# Mutating a minibinder against an adhesin head GIN domain protein

The target is the auto-transporter adhesin head GIN domain-containing protein from Xanthobacteraceae.

Target sequence: MTASKLVVAAILVPLLGTAASAQWITRSQGGAFDDGAMHIALTAKGRYGLGLRCQPGEIKIVFMTPEKVDDSGTISIMNAAGPKLRLRVDKGEILELDATVDDVEEKLLVVADGDLDLFKKIRDAKSSVSTVVTVLGQNFHETTFNARGGGKAITKLIKDCDLE

Starting binder sequence: SEKEKEEFLKKLKNYPPIFQMSVIAAMGLGMDFKEFMKDVKELKEKGASLEEFKEVYRKYFAAANLSEEDLENLYDLLV

Every structure and effect on binding here is a computed guess, presumably reasonable, and none has been measured.

## Step 1: P17L, Q20E, I24V and L66F

Problem: On binder helix 2, P17 rests on target E67 and H141, Q20 on target F140, and I24 on target V135, L136, Q138 and F140. Binder loop residue L66 grazes target I77. What happens when all four mutate?

Solution: Predicted affinity decreases sharply, and the starting design remains the incumbent. No reliable bound arrangement emerges. Reshaping several contact residues probably spoils the fit, but no single mutation can be blamed.

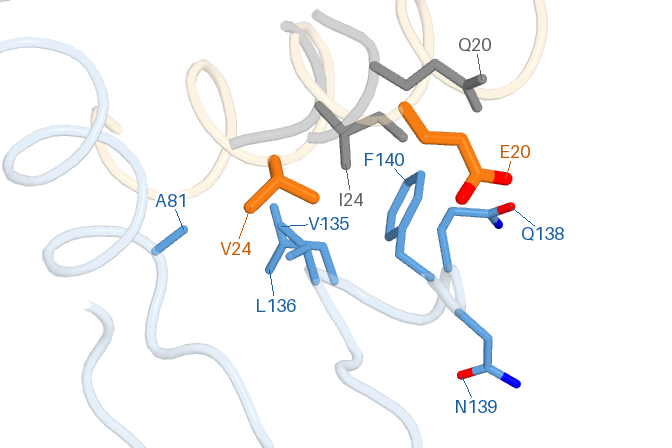
I24V and Q20E, overlaid on the earlier pose near target V135, L136, Q138 and F140, with old side chains gray, new ones orange and target residues blue. Each close-up shows one of several predicted models, with close polar atoms joined by dashes; the description keeps to bonds found in a majority of the models.

## Step 2: E7K, I18L, I24R and E35K

Problem: Binder I18, on helix 2, hydrogen-bonds through the backbone with target E67 and lies against target E67, T74 and M78. I24 covers the patch around target L136, while E7 (helix 1) and E35 (helix 3) have no lasting contact. How does this set fare?

Solution: The variant is expected to be a much weaker binder, and it cannot be placed on the target with confidence. Arginine may suit the largely nonpolar patch poorly, though it is not tested alone.

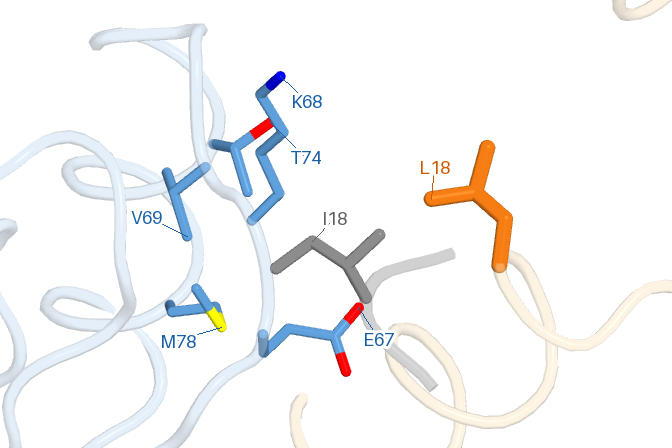
I18L, overlaid on the earlier pose beside target E67, V69, T74 and M78.

## Step 3: A26K

Problem: Binder A26, on helix 2, only brushes target I77. What does a lysine do here?

Solution: The mutation is predicted to be harmful and is dropped. The binding mode becomes uncertain, perhaps because a long, charged side chain is hard to accommodate beside a hydrophobic isoleucine.

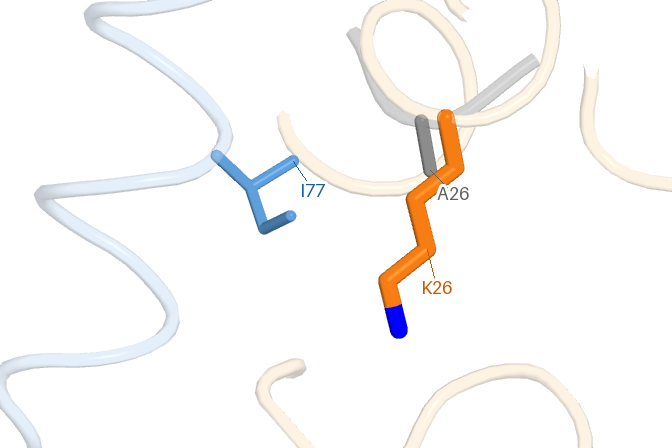
A26K beside target I77.

## Step 4: L9T, P17L, I18H and N65V

Problem: Binder P17 and I18 both sit against target E67. L9, on helix 1, lightly touches target Q138, and loop residue N65 skims target I77. Which way does predicted affinity move?

Solution: It decreases greatly, so the incumbent stays. The model settles on no convincing complex. Losing the rigid proline early in helix 2 and the hydrophobic side chain next to it is a plausible cause, but the effects cannot be separated.

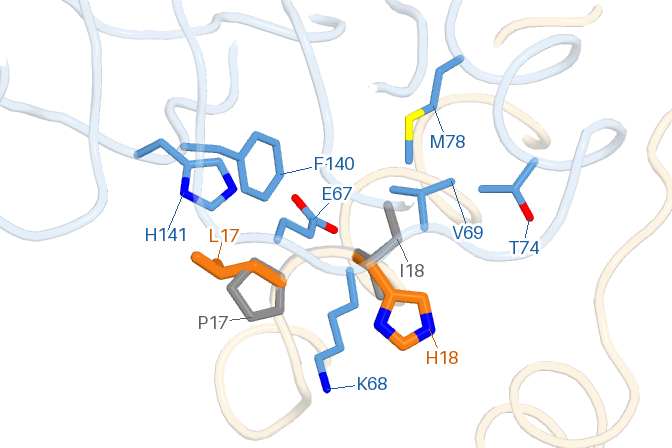
I18H and P17L near target E67, T74, M78 and H141.

## Step 5: S67K

Problem: Binder S67 lies in a loop and makes no consistent contact with the target. Does a lysine make a difference?

Solution: Predicted affinity increases, and this variant becomes the incumbent. Binder K67 forms salt bridges with target D70 and D71. The gain likely arises because lysine has the length and positive charge to engage this acidic loop, and serine has neither.

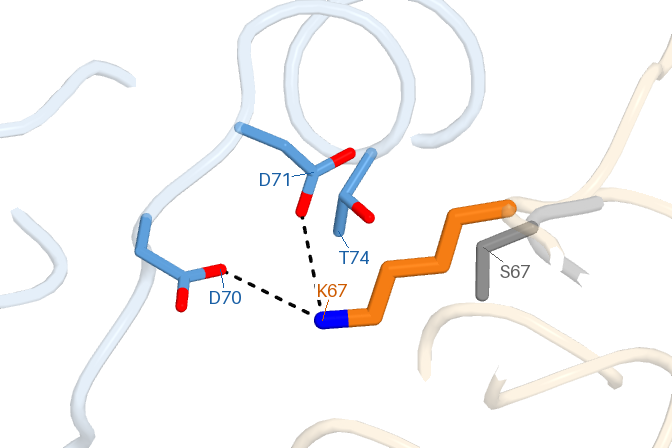
S67K with target D70, D71 and T74.

## Step 6: S22T

Problem: Binder S22, on helix 2, is in marginal contact with target T74 and I77. Threonine keeps the hydroxyl and adds a methyl group. What follows?

Solution: The mutation is predicted to be helpful and joins S67K in the incumbent. T22 now nestles against target T74 and I77, and neighboring binder M21 gains contact with target V133. The methyl group probably fills a small gap.

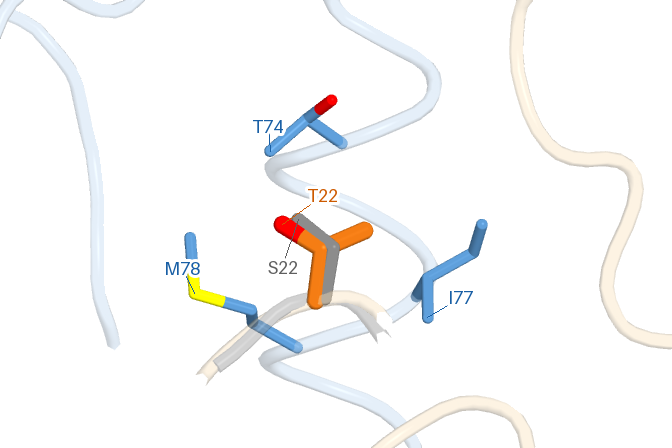
S22T with target T74, I77 and M78.

## Step 7: K13I, Q20M, N65A and D70Q

Problem: Binder Q20 leans on target F140. Binder K13 (helix 1), N65 (loop) and D70 (helix 5) just reach target Q138, I77 and T74, respectively. What comes of making all four less polar?

Solution: The set is predicted to be very harmful and is discarded. With no trustworthy pose, the contacts cannot say why. Q20 is a suspect only because it has the firmest contact of the four.

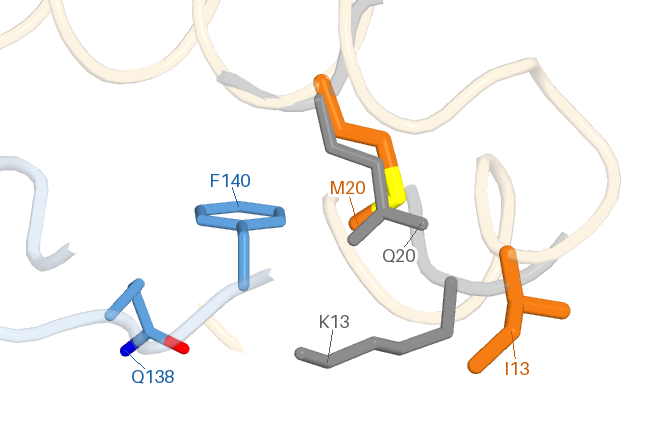
Q20M and K13I near target Q138 and F140.

## Step 8: I18H

Problem: In the incumbent, binder I18 contacts target E67, V69, T74 and M78 and has its backbone hydrogen bond to E67. How does histidine do as the only mutation?

Solution: A much weaker binder is expected, and the incumbent holds. H18 keeps the backbone bond and adds another hydrogen bond to target E67, but leaves V69, T74 and M78. Binder M21 also loses target V133, and binder A25 loses target M78. The added bond apparently cannot make up for a looser fit along the helix.

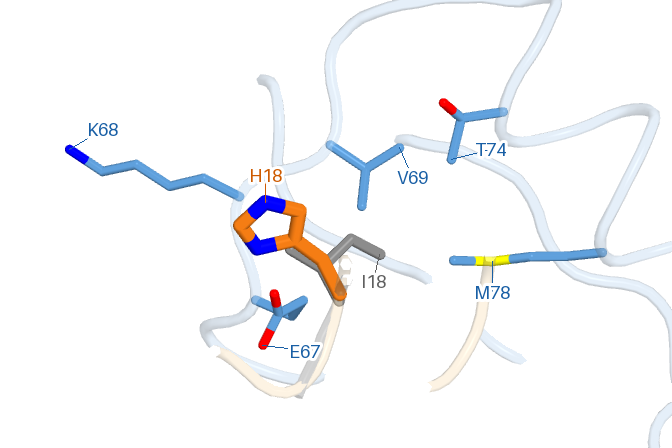
I18H among target E67, V69, T74 and M78.

## Step 9: N14K, I18R, K34E and Y60H

Problem: Binder I18, with those same contacts, now becomes arginine. N14 (helix 1), K34 (helix 3) and Y60 (helix 4) have no stable partner on the target. What is the combined effect?

Solution: The variant is expected to be a stronger binder, and all four mutations enter the incumbent. R18 retains the backbone bond and lies along target E67 and V69, while the other three still make no sustained contact. Position 18 gives up target T74 and M78, binder A25 loses target M78, and binder L29 loses target A80, so those contacts seem dispensable.

Unlike histidine, arginine preserves the V69 contact and brings a full positive charge to the acidic target loop. That may explain the gain, but R18 is not isolated and cannot take sole credit.

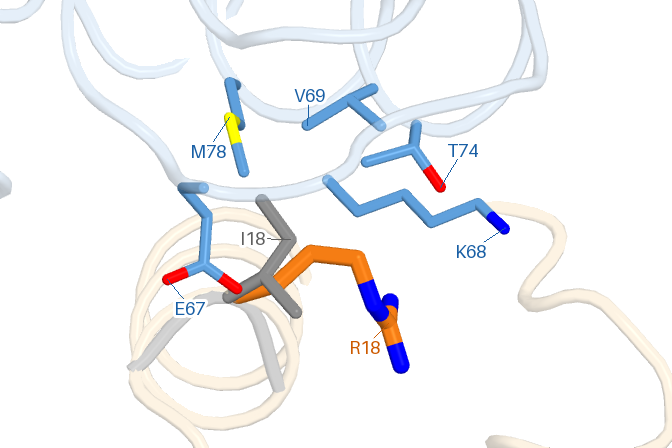
I18R beside target E67, K68, V69, T74 and M78.

## Step 10: M21Q

Problem: From helix 2, binder M21 reaches target M78, L108, V133, V135 and F140. What happens with glutamine, which is similar in length but polar?

Solution: Predicted affinity decreases steeply, so methionine stays. Q21 hydrogen-bonds to target E67 and binder L29 regains target A80, but position 21 no longer meets target L108 or V133. A hydrophobic pocket probably repays an amide poorly for the water it must shed.

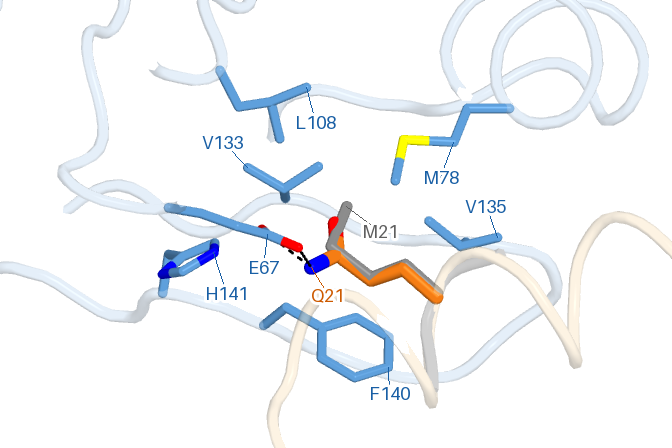
M21Q surrounded by target E67, M78, L108, V133, V135 and F140.

## Step 11: P16S

Problem: Binder P16, in the loop just before helix 2, has no persistent target contact. What does the more flexible serine change?

Solution: The mutation is predicted to be harmless but brings no clear gain, and it is not kept. S16 merely grazes target E67, presumably too lightly to matter.

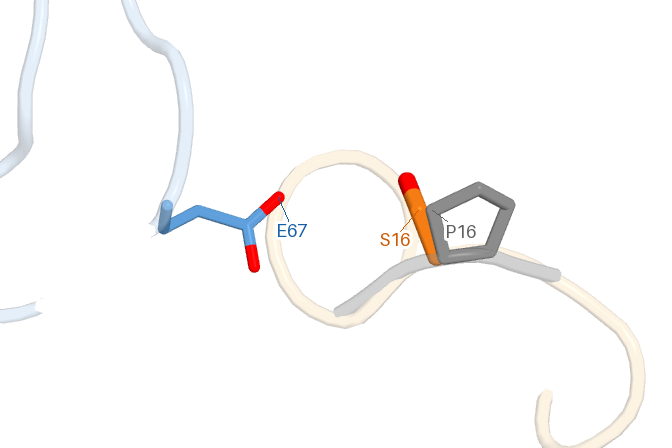
P16S near target E67.

## Step 12: R18Y, I24W, G28L and A64I

Problem: Binder R18 contacts target E67 and V69, and I24 contacts target L136, Q138 and F140. Binder loop residues G28 and A64 brush target L136 and I77, respectively. How are aromatic and larger aliphatic side chains received?

Solution: This is expected to be a far weaker binder, and the incumbent is unchanged. No dependable pose is found. The added bulk may hold the surfaces apart, though which mutation matters is unknown.

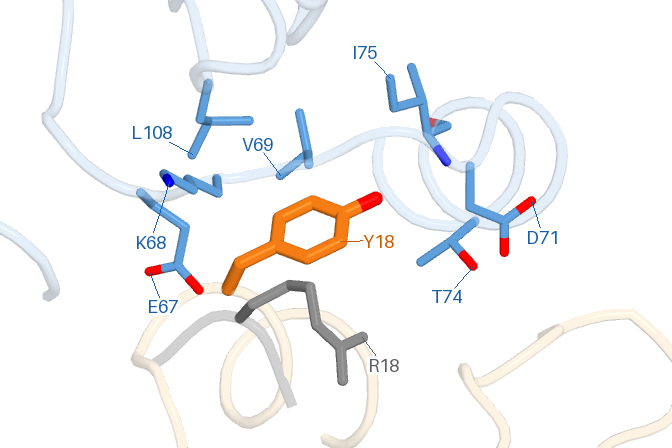
R18Y near target E67, V69, D71 and T74.

## Step 13: E35A

Problem: Binder E35, on helix 3, has no regular contact with the target. Does removing its charge matter?

Solution: Predicted affinity is essentially unchanged, and the incumbent keeps E35. Alanine does not engage the target either, which probably explains the tolerance. Binder L29 recovers target A80 without evident benefit.

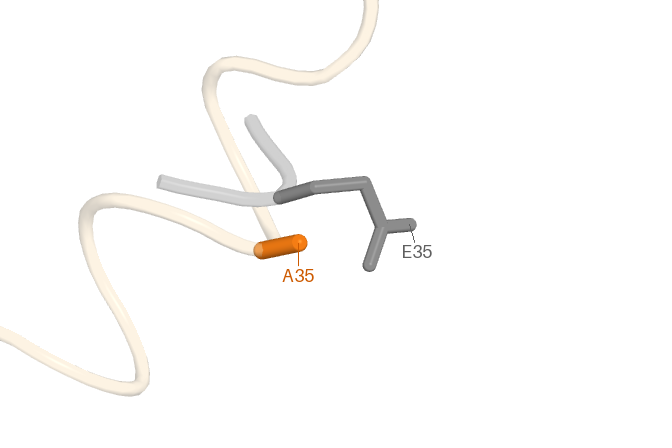
E35A, with no target residue close enough to be drawn.

## Step 14: I24L

Problem: Binder I24 sits against target L136, Q138 and F140. Leucine has the same atoms, branched differently. How does it compare?

Solution: Predicted affinity decreases, and isoleucine is retained. L24 holds target Q138 and F140 but loses L136, and binder M21 slips off target V133. Shape appears to matter here as well as hydrophobicity.

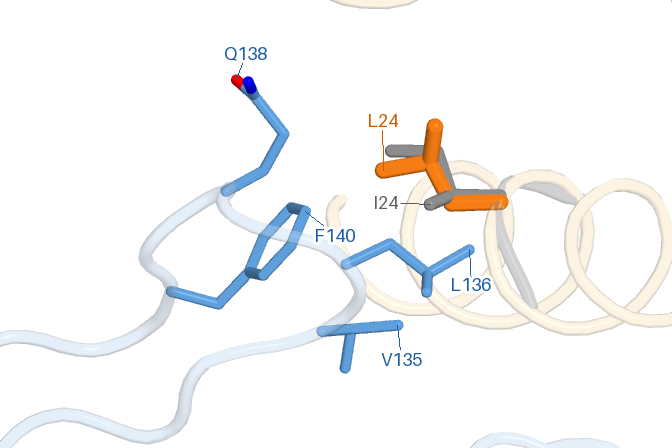
I24L with target V135, L136, Q138 and F140.

## Step 15: P17T, T22L, A25I and K67H

Problem: Along binder helix 2, P17 meets target H141, T22 meets target T74 and I77, and A25 also meets I77. Binder K67 pairs with target D70 and D71. What results from replacing all four?

Solution: The combination is predicted to be highly harmful and is not adopted. Its placement on the target is unresolved. Crowding at target I77 and weaker attraction to the aspartates could both contribute.

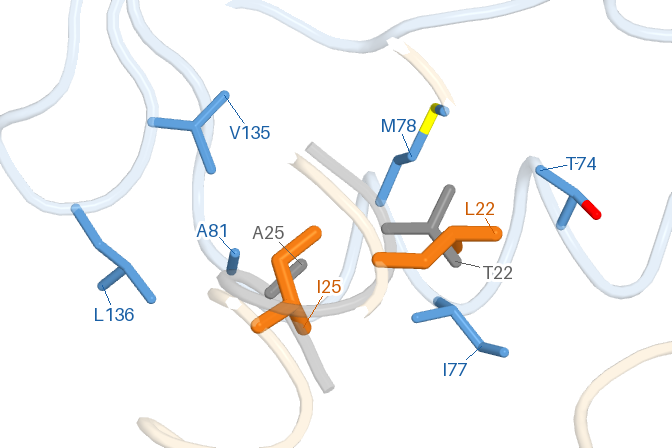
A25I and T22L near target T74, I77, M78 and A81.

## Step 16: A25P

Problem: Binder A25, late in helix 2, rests on target I77. What does proline do in its place?

Solution: Predicted affinity decreases by a wide margin, and alanine stays. P25 keeps target I77 and adds A81 and V135, while binder K13 gains a hydrogen bond to target Q138, so the contacts do not explain the loss. Proline lacks the backbone NH needed for helical hydrogen bonding and probably strains helix 2.

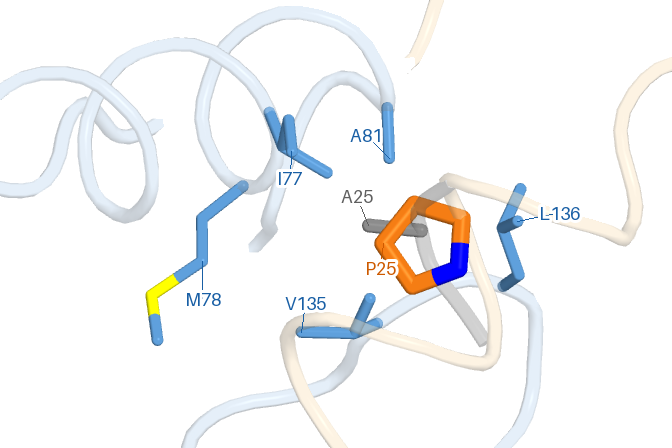
A25P beside target I77, A81 and V135.

## The resulting design

The best design is the incumbent from step 9, carrying N14K, I18R, S22T, K34E, Y60H and S67K. It is expected to be a much stronger binder than the starting design, and its interface is predicted with confidence.

Final binder sequence: SEKEKEEFLKKLKKYPPRFQMTVIAAMGLGMDFEEFMKDVKELKEKGASLEEFKEVYRKHFAAANLKEEDLENLYDLLV

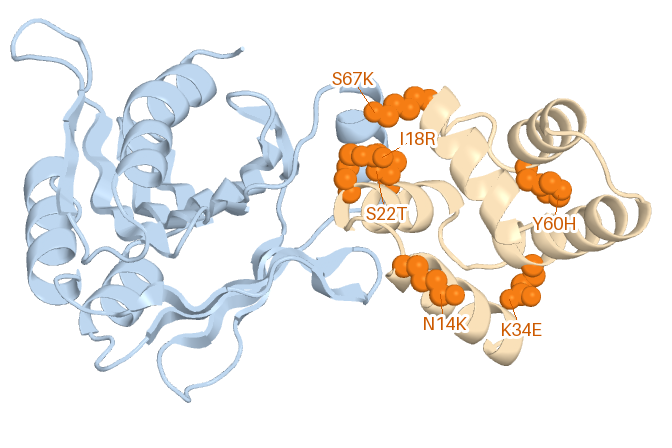
The whole final complex, with the target pale blue, the binder pale orange and side chains that differ from the start as orange spheres.

## What this target wants from a binder

The predictions favor an interface carried by binder helix 2. At its center, position 21 needs a hydrophobic side chain such as methionine for the pocket of target M78, L108, V133, V135 and F140. Isoleucine is preferred to leucine at binder position 24, against target L136, Q138 and F140. Small residues suit the surface at target I77, with threonine at binder position 22 and alanine at 25 and 26. Binder L9, P17 and Q20 add contacts with target Q138, H141 and F140, respectively, though none is tested alone.

The predictions also favor positive charge facing the target's acidic loop. The clearest case is binder K67, paired with target D70 and D71. Binder R18, with its backbone bond to target E67, fits the same pattern, although its support comes from a group of mutations.

They argue against glutamine at binder position 21, histidine at 18, proline at 25 and lysine at 26, and against changing several interface residues at once. An extra hydrogen bond is not expected to rescue a design that loosens the packing around binder M21 or strains the helix that carries it.